Minibinder mutants against an Ig-like domain of cardiac myosin-binding protein C

A phenylalanine on a β-strand stands out in this site, which also holds aliphatic, polar and charged side chains. The target is an Ig-like C2-type domain of human cardiac myosin-binding protein C, and the binder is a 63-residue minibinder. All structures and outcomes here are predictions from a model, untested by experiment.

Target sequence: PRLQLPRHLRQTIQKKVGEPVNLLIPFQGKPRPQVTWTKEGQPLAGEEVSIRNSPTDTILFIRAARRVHSGTYQVTVRIENMEDKATLVLQVVDK

Starting binder sequence: GPIDYDSEEERRADLYWFVRAYYEHAREGGISEEEIYRQARKTFGASREEFLAVYRRVVREEQ

Predicted structure:
């Protein structure tokens, strides 16, 4: 499986508190890859982060950014013993 | 400011996926069309006309 990290996600993603965060990452692979998201090496938690997966992409969505959302995220797509990973950096600042 | 793209094809493709992701969340009452447009303009430099064309395409595809 292979992630296709869009250009706007290859650099630090800067958001102000209250802005939506929309991380859509297309991928390729058959059969449908298993998708896993982590933040700072931990499984994502909290009701304010929405993850939606399809056969061709994965979306991590935050309706209103807060400073606690800042950090390093990893997404992994896996088929059996094959995987691909991408790292995204989110920085949420006041104002 | 907007992401600096070397290729309009790449920019348009990224814009499409960006709008599609927002639309999926808006269907659950989360984000207004106007807010999606503001984010598309901020990120990709999309005009309102370009945004609306993409948005309508996404809506049709989700029917």
């Amino acid at each position: 499986p292979r992630l296709q990290l869009p250009r706007h996600l290859r650099q630090t993603i800067q958001k102000k508190v209250g802005e939506p965060v929309n991380l859509l990452i297309p991928f390729q692979g058959k059969p449908r890859p298993q998708v896993t998201w982590t933040k700072e090496g931990q499984p994502l938690a909290g009701e304010e982060v929405s993850i939606r997966n399809s056969p061709t992409d994965t979306i991590l969505f935050i309706r209103a950014a807060r400073r606690v959302h800042s950090g390093t995220y990893q997404v992994t797509v896996r088929i059996e013993n094959m995987e691909d990973k991408a790292t995204l950096v989110l920085q949420v600042v006041d104002k | 400011g907007p992401i600096d793209y070397d290729s309009e094809e790449e920019r348009r493709a990224d814009l499409y996926w960006f709008v599609r992701a927002y639309y999926e969340h808006a269907r659950e009452g989360g984000i207004s069309e106007e807010e999606i447009y503001r984010q598309a303009r901020k990120t990709f430099g999309a005009s309102r006309e370009e945004f609306l064309a993409v948005y309508r395409r996404v809506v049709r595809e989700e029917q």

Mutant 1. Y22R, in the binder's first helix, is predicted to impair binding relative to the start. An aromatic ring gives way to a flexible, positive side chain. Neither design is placed reliably on the target, so contacts cannot explain the drop.

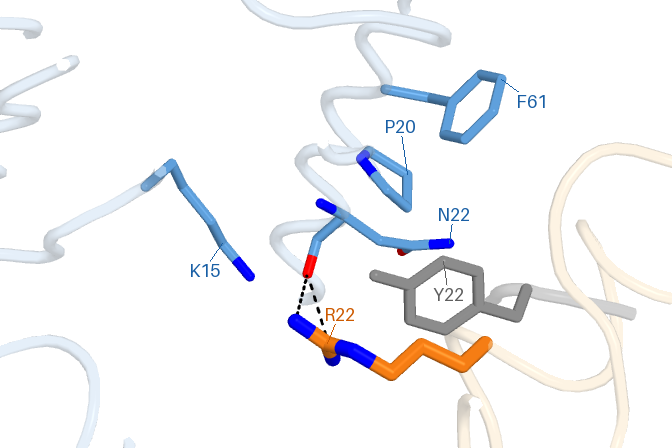
Y22R, with the old side chain gray, the new one orange, and target Lys15, Pro20, Asn22 and Phe61 blue. Dashes in these pictures mark polar contacts in a single prediction; the text follows the consensus of the predictions, so the two can differ.

Mutant 2. D4A in the binder's opening loop and F18R in its first helix leave predicted affinity about the same. The pair removes a negative charge and trades a ring for a positive one, but the binding mode remains uncertain.

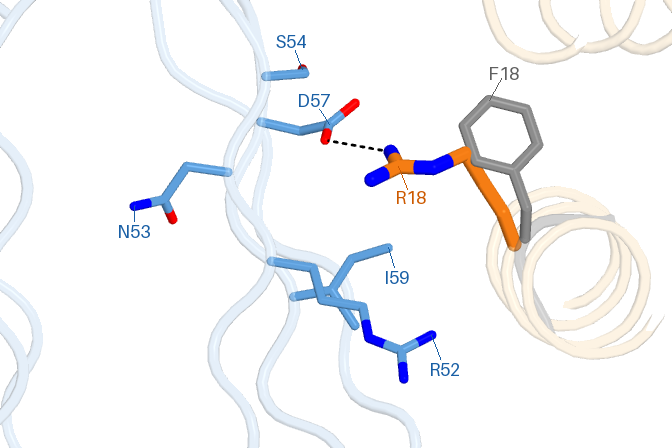
F18R near target Arg52, Asp57 and Ile59, with the old binder laid onto the new pose.

Mutant 3. D4A alone also ranks about level with the start, again without a dependable placement. Together with the previous mutant, this suggests that neither D4A nor F18R matters much in this background.

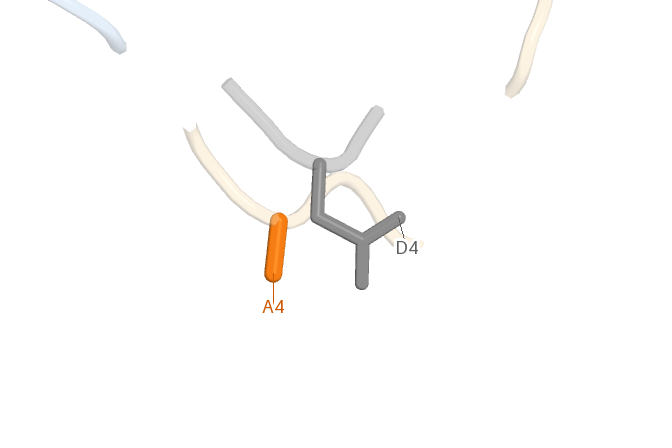
D4A, with no target residue close enough to draw.

Mutant 4. With D6E, computed binding hardly moves. This loop residue keeps its charge and grows by one methylene, and the binder's position is still unresolved.

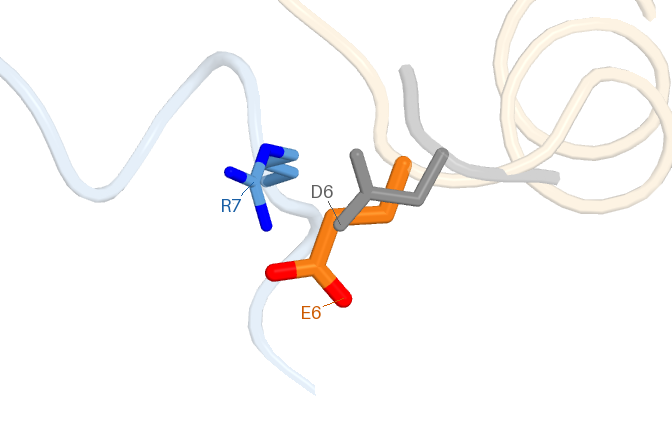
D6E beside target Arg7.

Mutant 5. I3M in the opening loop and Q39R in the second helix make predicted binding weaker. There are no trustworthy contacts to interpret, and either mutation could be responsible. The start remains the running best.

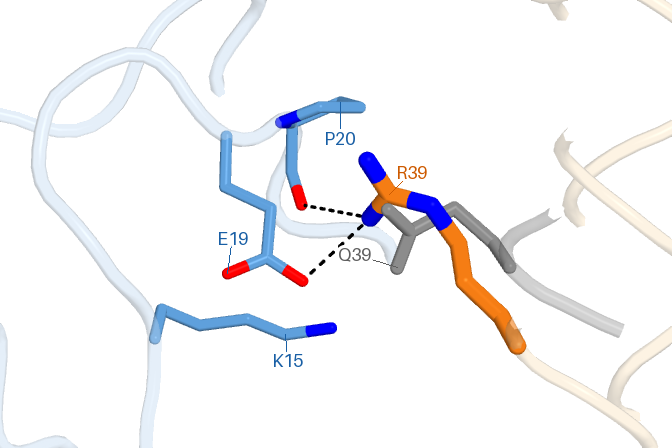
Q39R with target Lys15, Glu19 and Pro20.

Mutant 6. W17N, in the first helix, is predicted to improve binding. The binder now takes a well-defined position, with its Asn17 resting against target Leu24. The bulky indole may have kept the helix from settling onto the target's strands, where a smaller amide fits. W17N is carried forward.

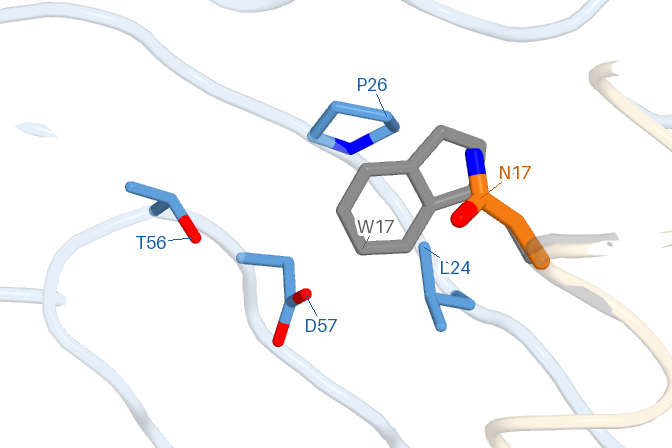
W17N with target Leu24, Pro26, Thr56 and Asp57.

Mutant 7. A21L ranks far lower than the new running best. Binder Ala21, a helical turn beyond Asn17, nestles against target Leu24 and Ile59, whereas the leucine mutant has no reliable placement. Although this patch is hydrophobic, it seems to lack room for much more than a methyl group.

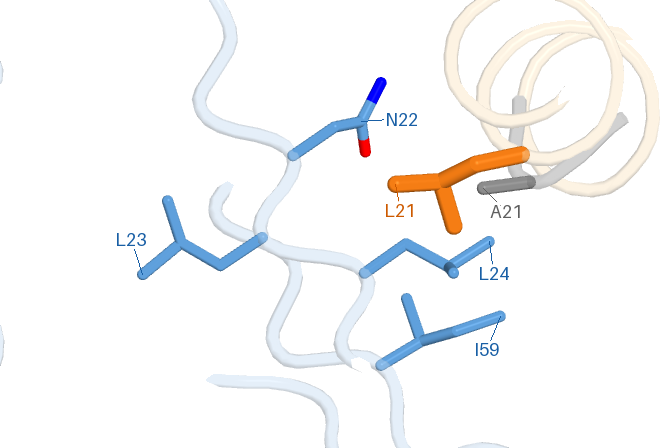
A21L with target Asn22, Leu24 and Ile59.

Mutant 8. H25E with Q39Y lowers predicted affinity. Binder His25 only grazes target Arg52 and Ile59, while binder Gln39 hydrogen-bonds to target Lys15 and Glu19 and lies against Pro20. The mutant's docking is uncertain. Losing an amide that can both donate and accept hydrogen bonds may contribute, but the mutations are not separated.

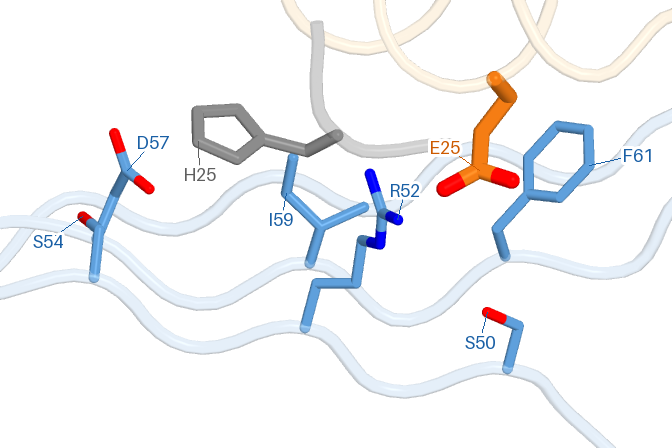
H25E near target Ser50, Arg52, Ile59 and Phe61, with the mutant laid onto the earlier design's pose.

Mutant 9. A21Y and H25Y together send computed binding sharply down. The snug fit of binder Ala21 against target Leu24 and Ile59 gives way to an ill-defined complex. Crowding at position 21 would agree with A21L, and the effect of Tyr25 cannot be read from this pair.

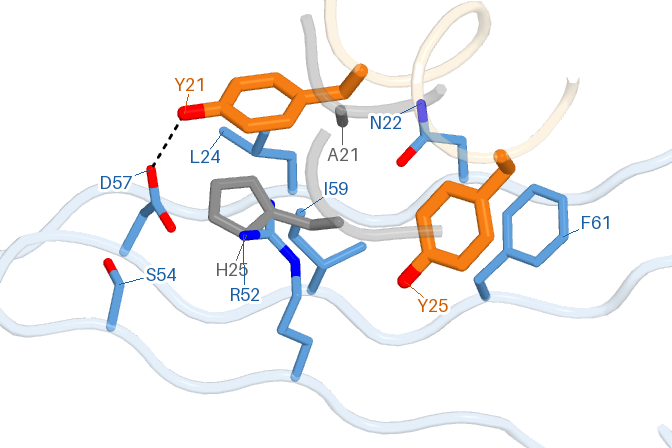
A21Y and H25Y with target Leu24, Arg52, Ile59 and Phe61.

Mutant 10. With N17W and I31W, predicted binding is much weaker. In the running best, Asn17 meets target Leu24 and the loop residue Ile31 meets target Phe61; with both tryptophans, the binder has no clear position. Undoing W17N probably accounts for some of the loss, and Trp31 may add to it.

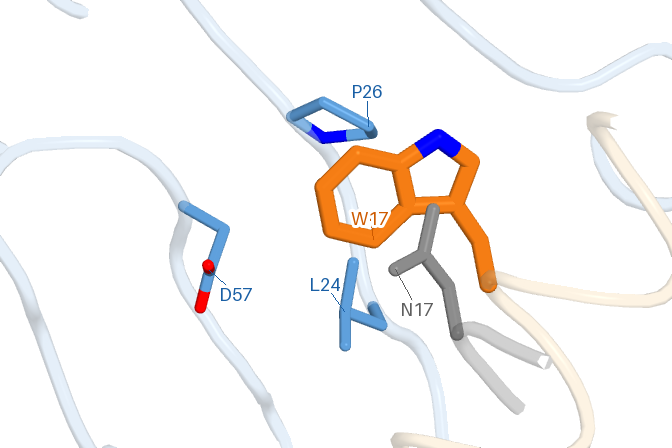
N17W with target Leu24, Pro26 and Asp57.

Mutant 11. A21I plus G29Q is predicted to impair binding severely. Binder Gly29, in the loop after the first helix, only brushes target Arg63, whereas Ala21 sits directly on target Leu24 and Ile59. The mutant cannot be placed with confidence. Branched bulk at position 21 is the likelier cause, though losing glycine could also strain the loop.

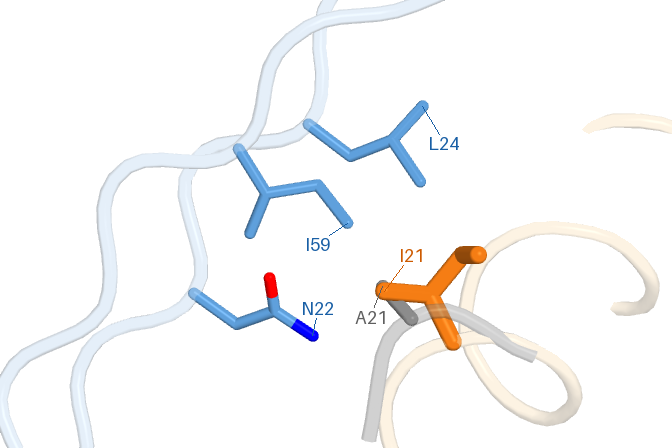
A21I with target Asn22, Leu24 and Ile59.

Mutant 12. For D4N with A21E, predicted affinity is far lower. Binder Asp4 has only marginal contact with target Arg7, while Glu21 would bring both size and charge to target Leu24 and Ile59. That mismatch may be why the binding mode is again uncertain. The running best still carries only W17N.

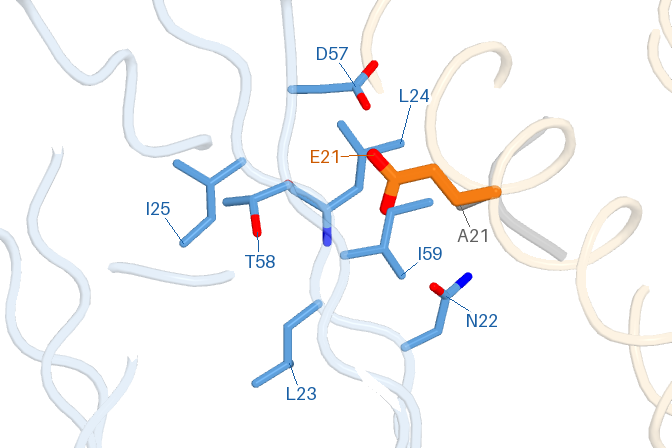
A21E near target Asn22, Leu24, Asp57 and Ile59, with the mutant laid onto the earlier design's pose.

Mutant 13. I3Y with E24P ranks higher. In the opening loop, Ile3 lies against target Arg7 and His8, and Tyr3 instead covers His8 and Gln11. In the first helix, Glu24 scarcely reaches target Arg52, whereas Pro24 presses against it. Binder Ile31 loses its contact with target Phe61. Either new contact could explain the gain, and proline is tolerated here despite its usual cost to a helix. Both mutations are kept.

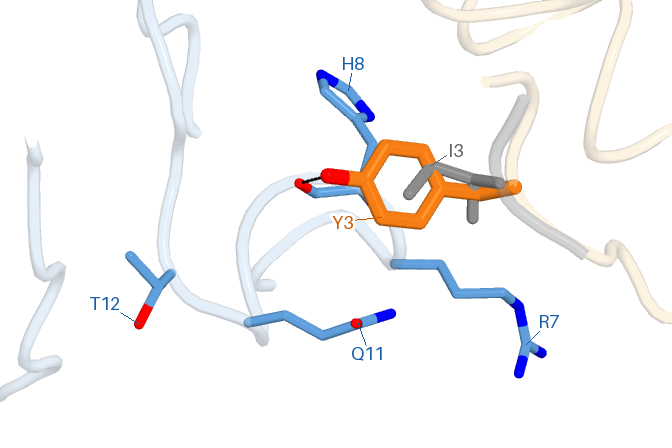
I3Y with target Arg7, His8, Gln11 and Thr12.

Mutant 14. A21G and H25Y make predicted binding much stronger. Where Ala21 sits on target Leu24 and Ile59, Gly21 merely skims them and Asn22. His25 by now leans on target Phe61; Tyr25 keeps that contact and also lies against Ser50 and Arg52, hydrogen-bonding to both. Elsewhere, binder Asp14 gains contact with target Pro6 and a hydrogen bond to the Arg7 backbone, and binder Phe18 meets target His8. Removing the methyl may let the helix settle as tyrosine extends its reach, but neither mutation is tested alone. Both enter the running best.

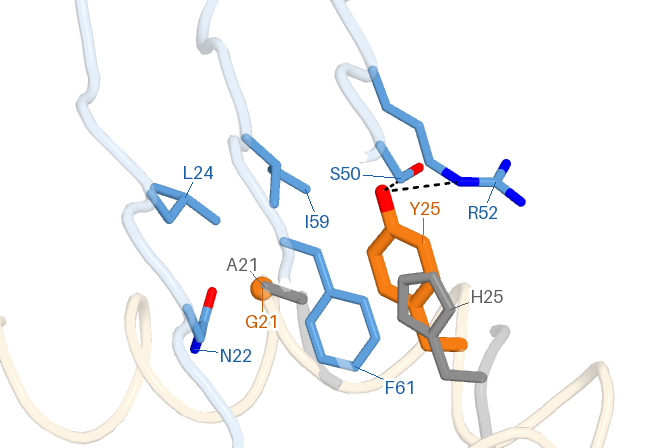
H25Y and A21G with target Asn22, Leu24, Ser50, Arg52, Ile59 and Phe61.

Mutant 15. With D14R and Q39R, computed binding goes down steeply. The binder adopts a different pose. Asp14's contacts with target Pro6 and the Arg7 backbone disappear, and Arg14 instead touches target Pro26, hydrogen-bonds to Thr56 and forms a salt bridge with Asp57. Arg39 stays against target Pro20 but exchanges glutamine's hydrogen bonds to Lys15 and Glu19 for a salt bridge with Glu19. The new charge pairs apparently do not make up for the lost arrangement, and neither mutation is kept.

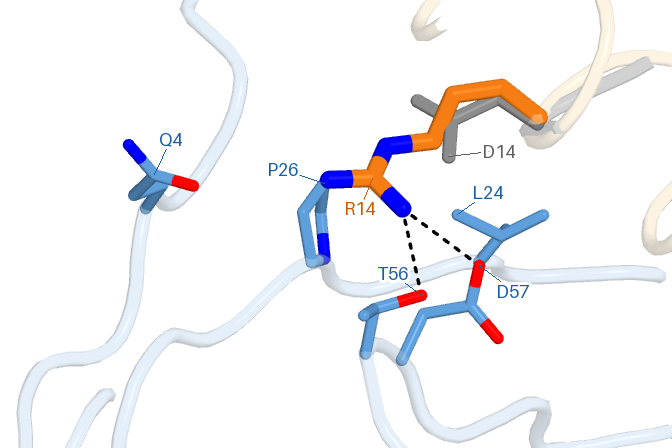
D14R near target Pro26, Thr56 and Asp57, with the old binder laid onto the new pose.

Mutant 16. N17I with E35Y ranks far below the running best. Ile17 keeps asparagine's contact with target Leu24 and adds Pro26. In the second helix, Tyr35 retains glutamate's contact with target Pro20 and hydrogen-bonds to Glu19, which loses its bond to binder Gln39. Target Arg63 leaves binder Gly30 and Ile31 for a salt bridge with Glu28 and hydrogen bonds to the backbones of Tyr25 and Gly29. These mixed gains and losses do not clearly explain so large a drop.

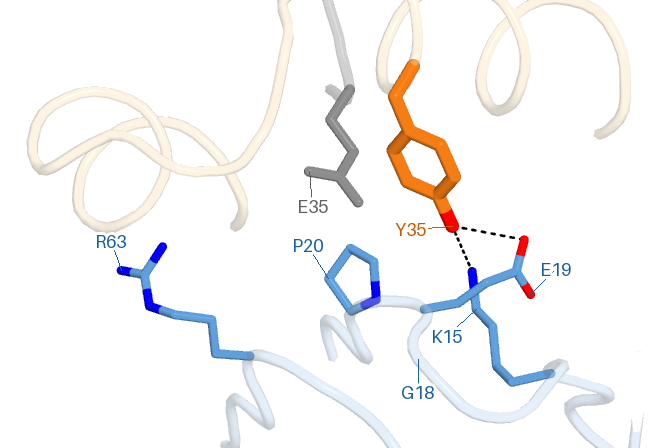
E35Y with target Lys15, Glu19, Pro20 and Arg63.

The overall best is mutant 14, carrying I3Y, W17N, A21G, E24P and H25Y. Its predicted affinity is far higher than that of the start, and its interface is modelled with confidence.

Final binder sequence: GPYDYDSEEERRADLYNFVRGYYPYAREGGISEEEIYRQARKTFGASREEFLAVYRRVVREEQ

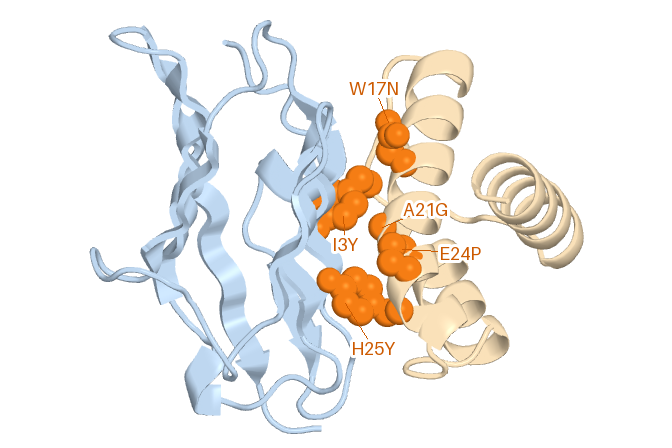
The whole final complex, with the target pale blue, the binder pale orange and side chains that differ from the start as orange spheres.

The predictions favor a first helix with compact side chains facing target Leu24 and Ile59: asparagine rather than tryptophan at position 17, and glycine or alanine at 21. The best combination pairs Gly21 with Tyr25, whose ring and hydroxyl suit the mixed surface of target Phe61, Ser50 and Arg52. Along the same helix, Tyr22 lies against target Pro20, Asn22 and Phe61, and Pro24 against Arg52. Binder Arg20 and Glu28 supply opposite charges for target Asp57 and Arg52, respectively.

Around this core, the favored design sets aromatic Tyr3, Phe18 and Phe44 against target His8, and acidic Asp6 and Asp14 beside target Arg7. Its second helix offers a neutral amide, Gln39, to both target Lys15 and Glu19.

The predictions most consistently disfavor anything larger than alanine at binder position 21, and they also count against tryptophan at 17 and, in the starting background, arginine at 22. Replacing Gln39 or introducing Arg14, Ile17 or Tyr35 looks unfavorable too, though that evidence comes only from paired mutations.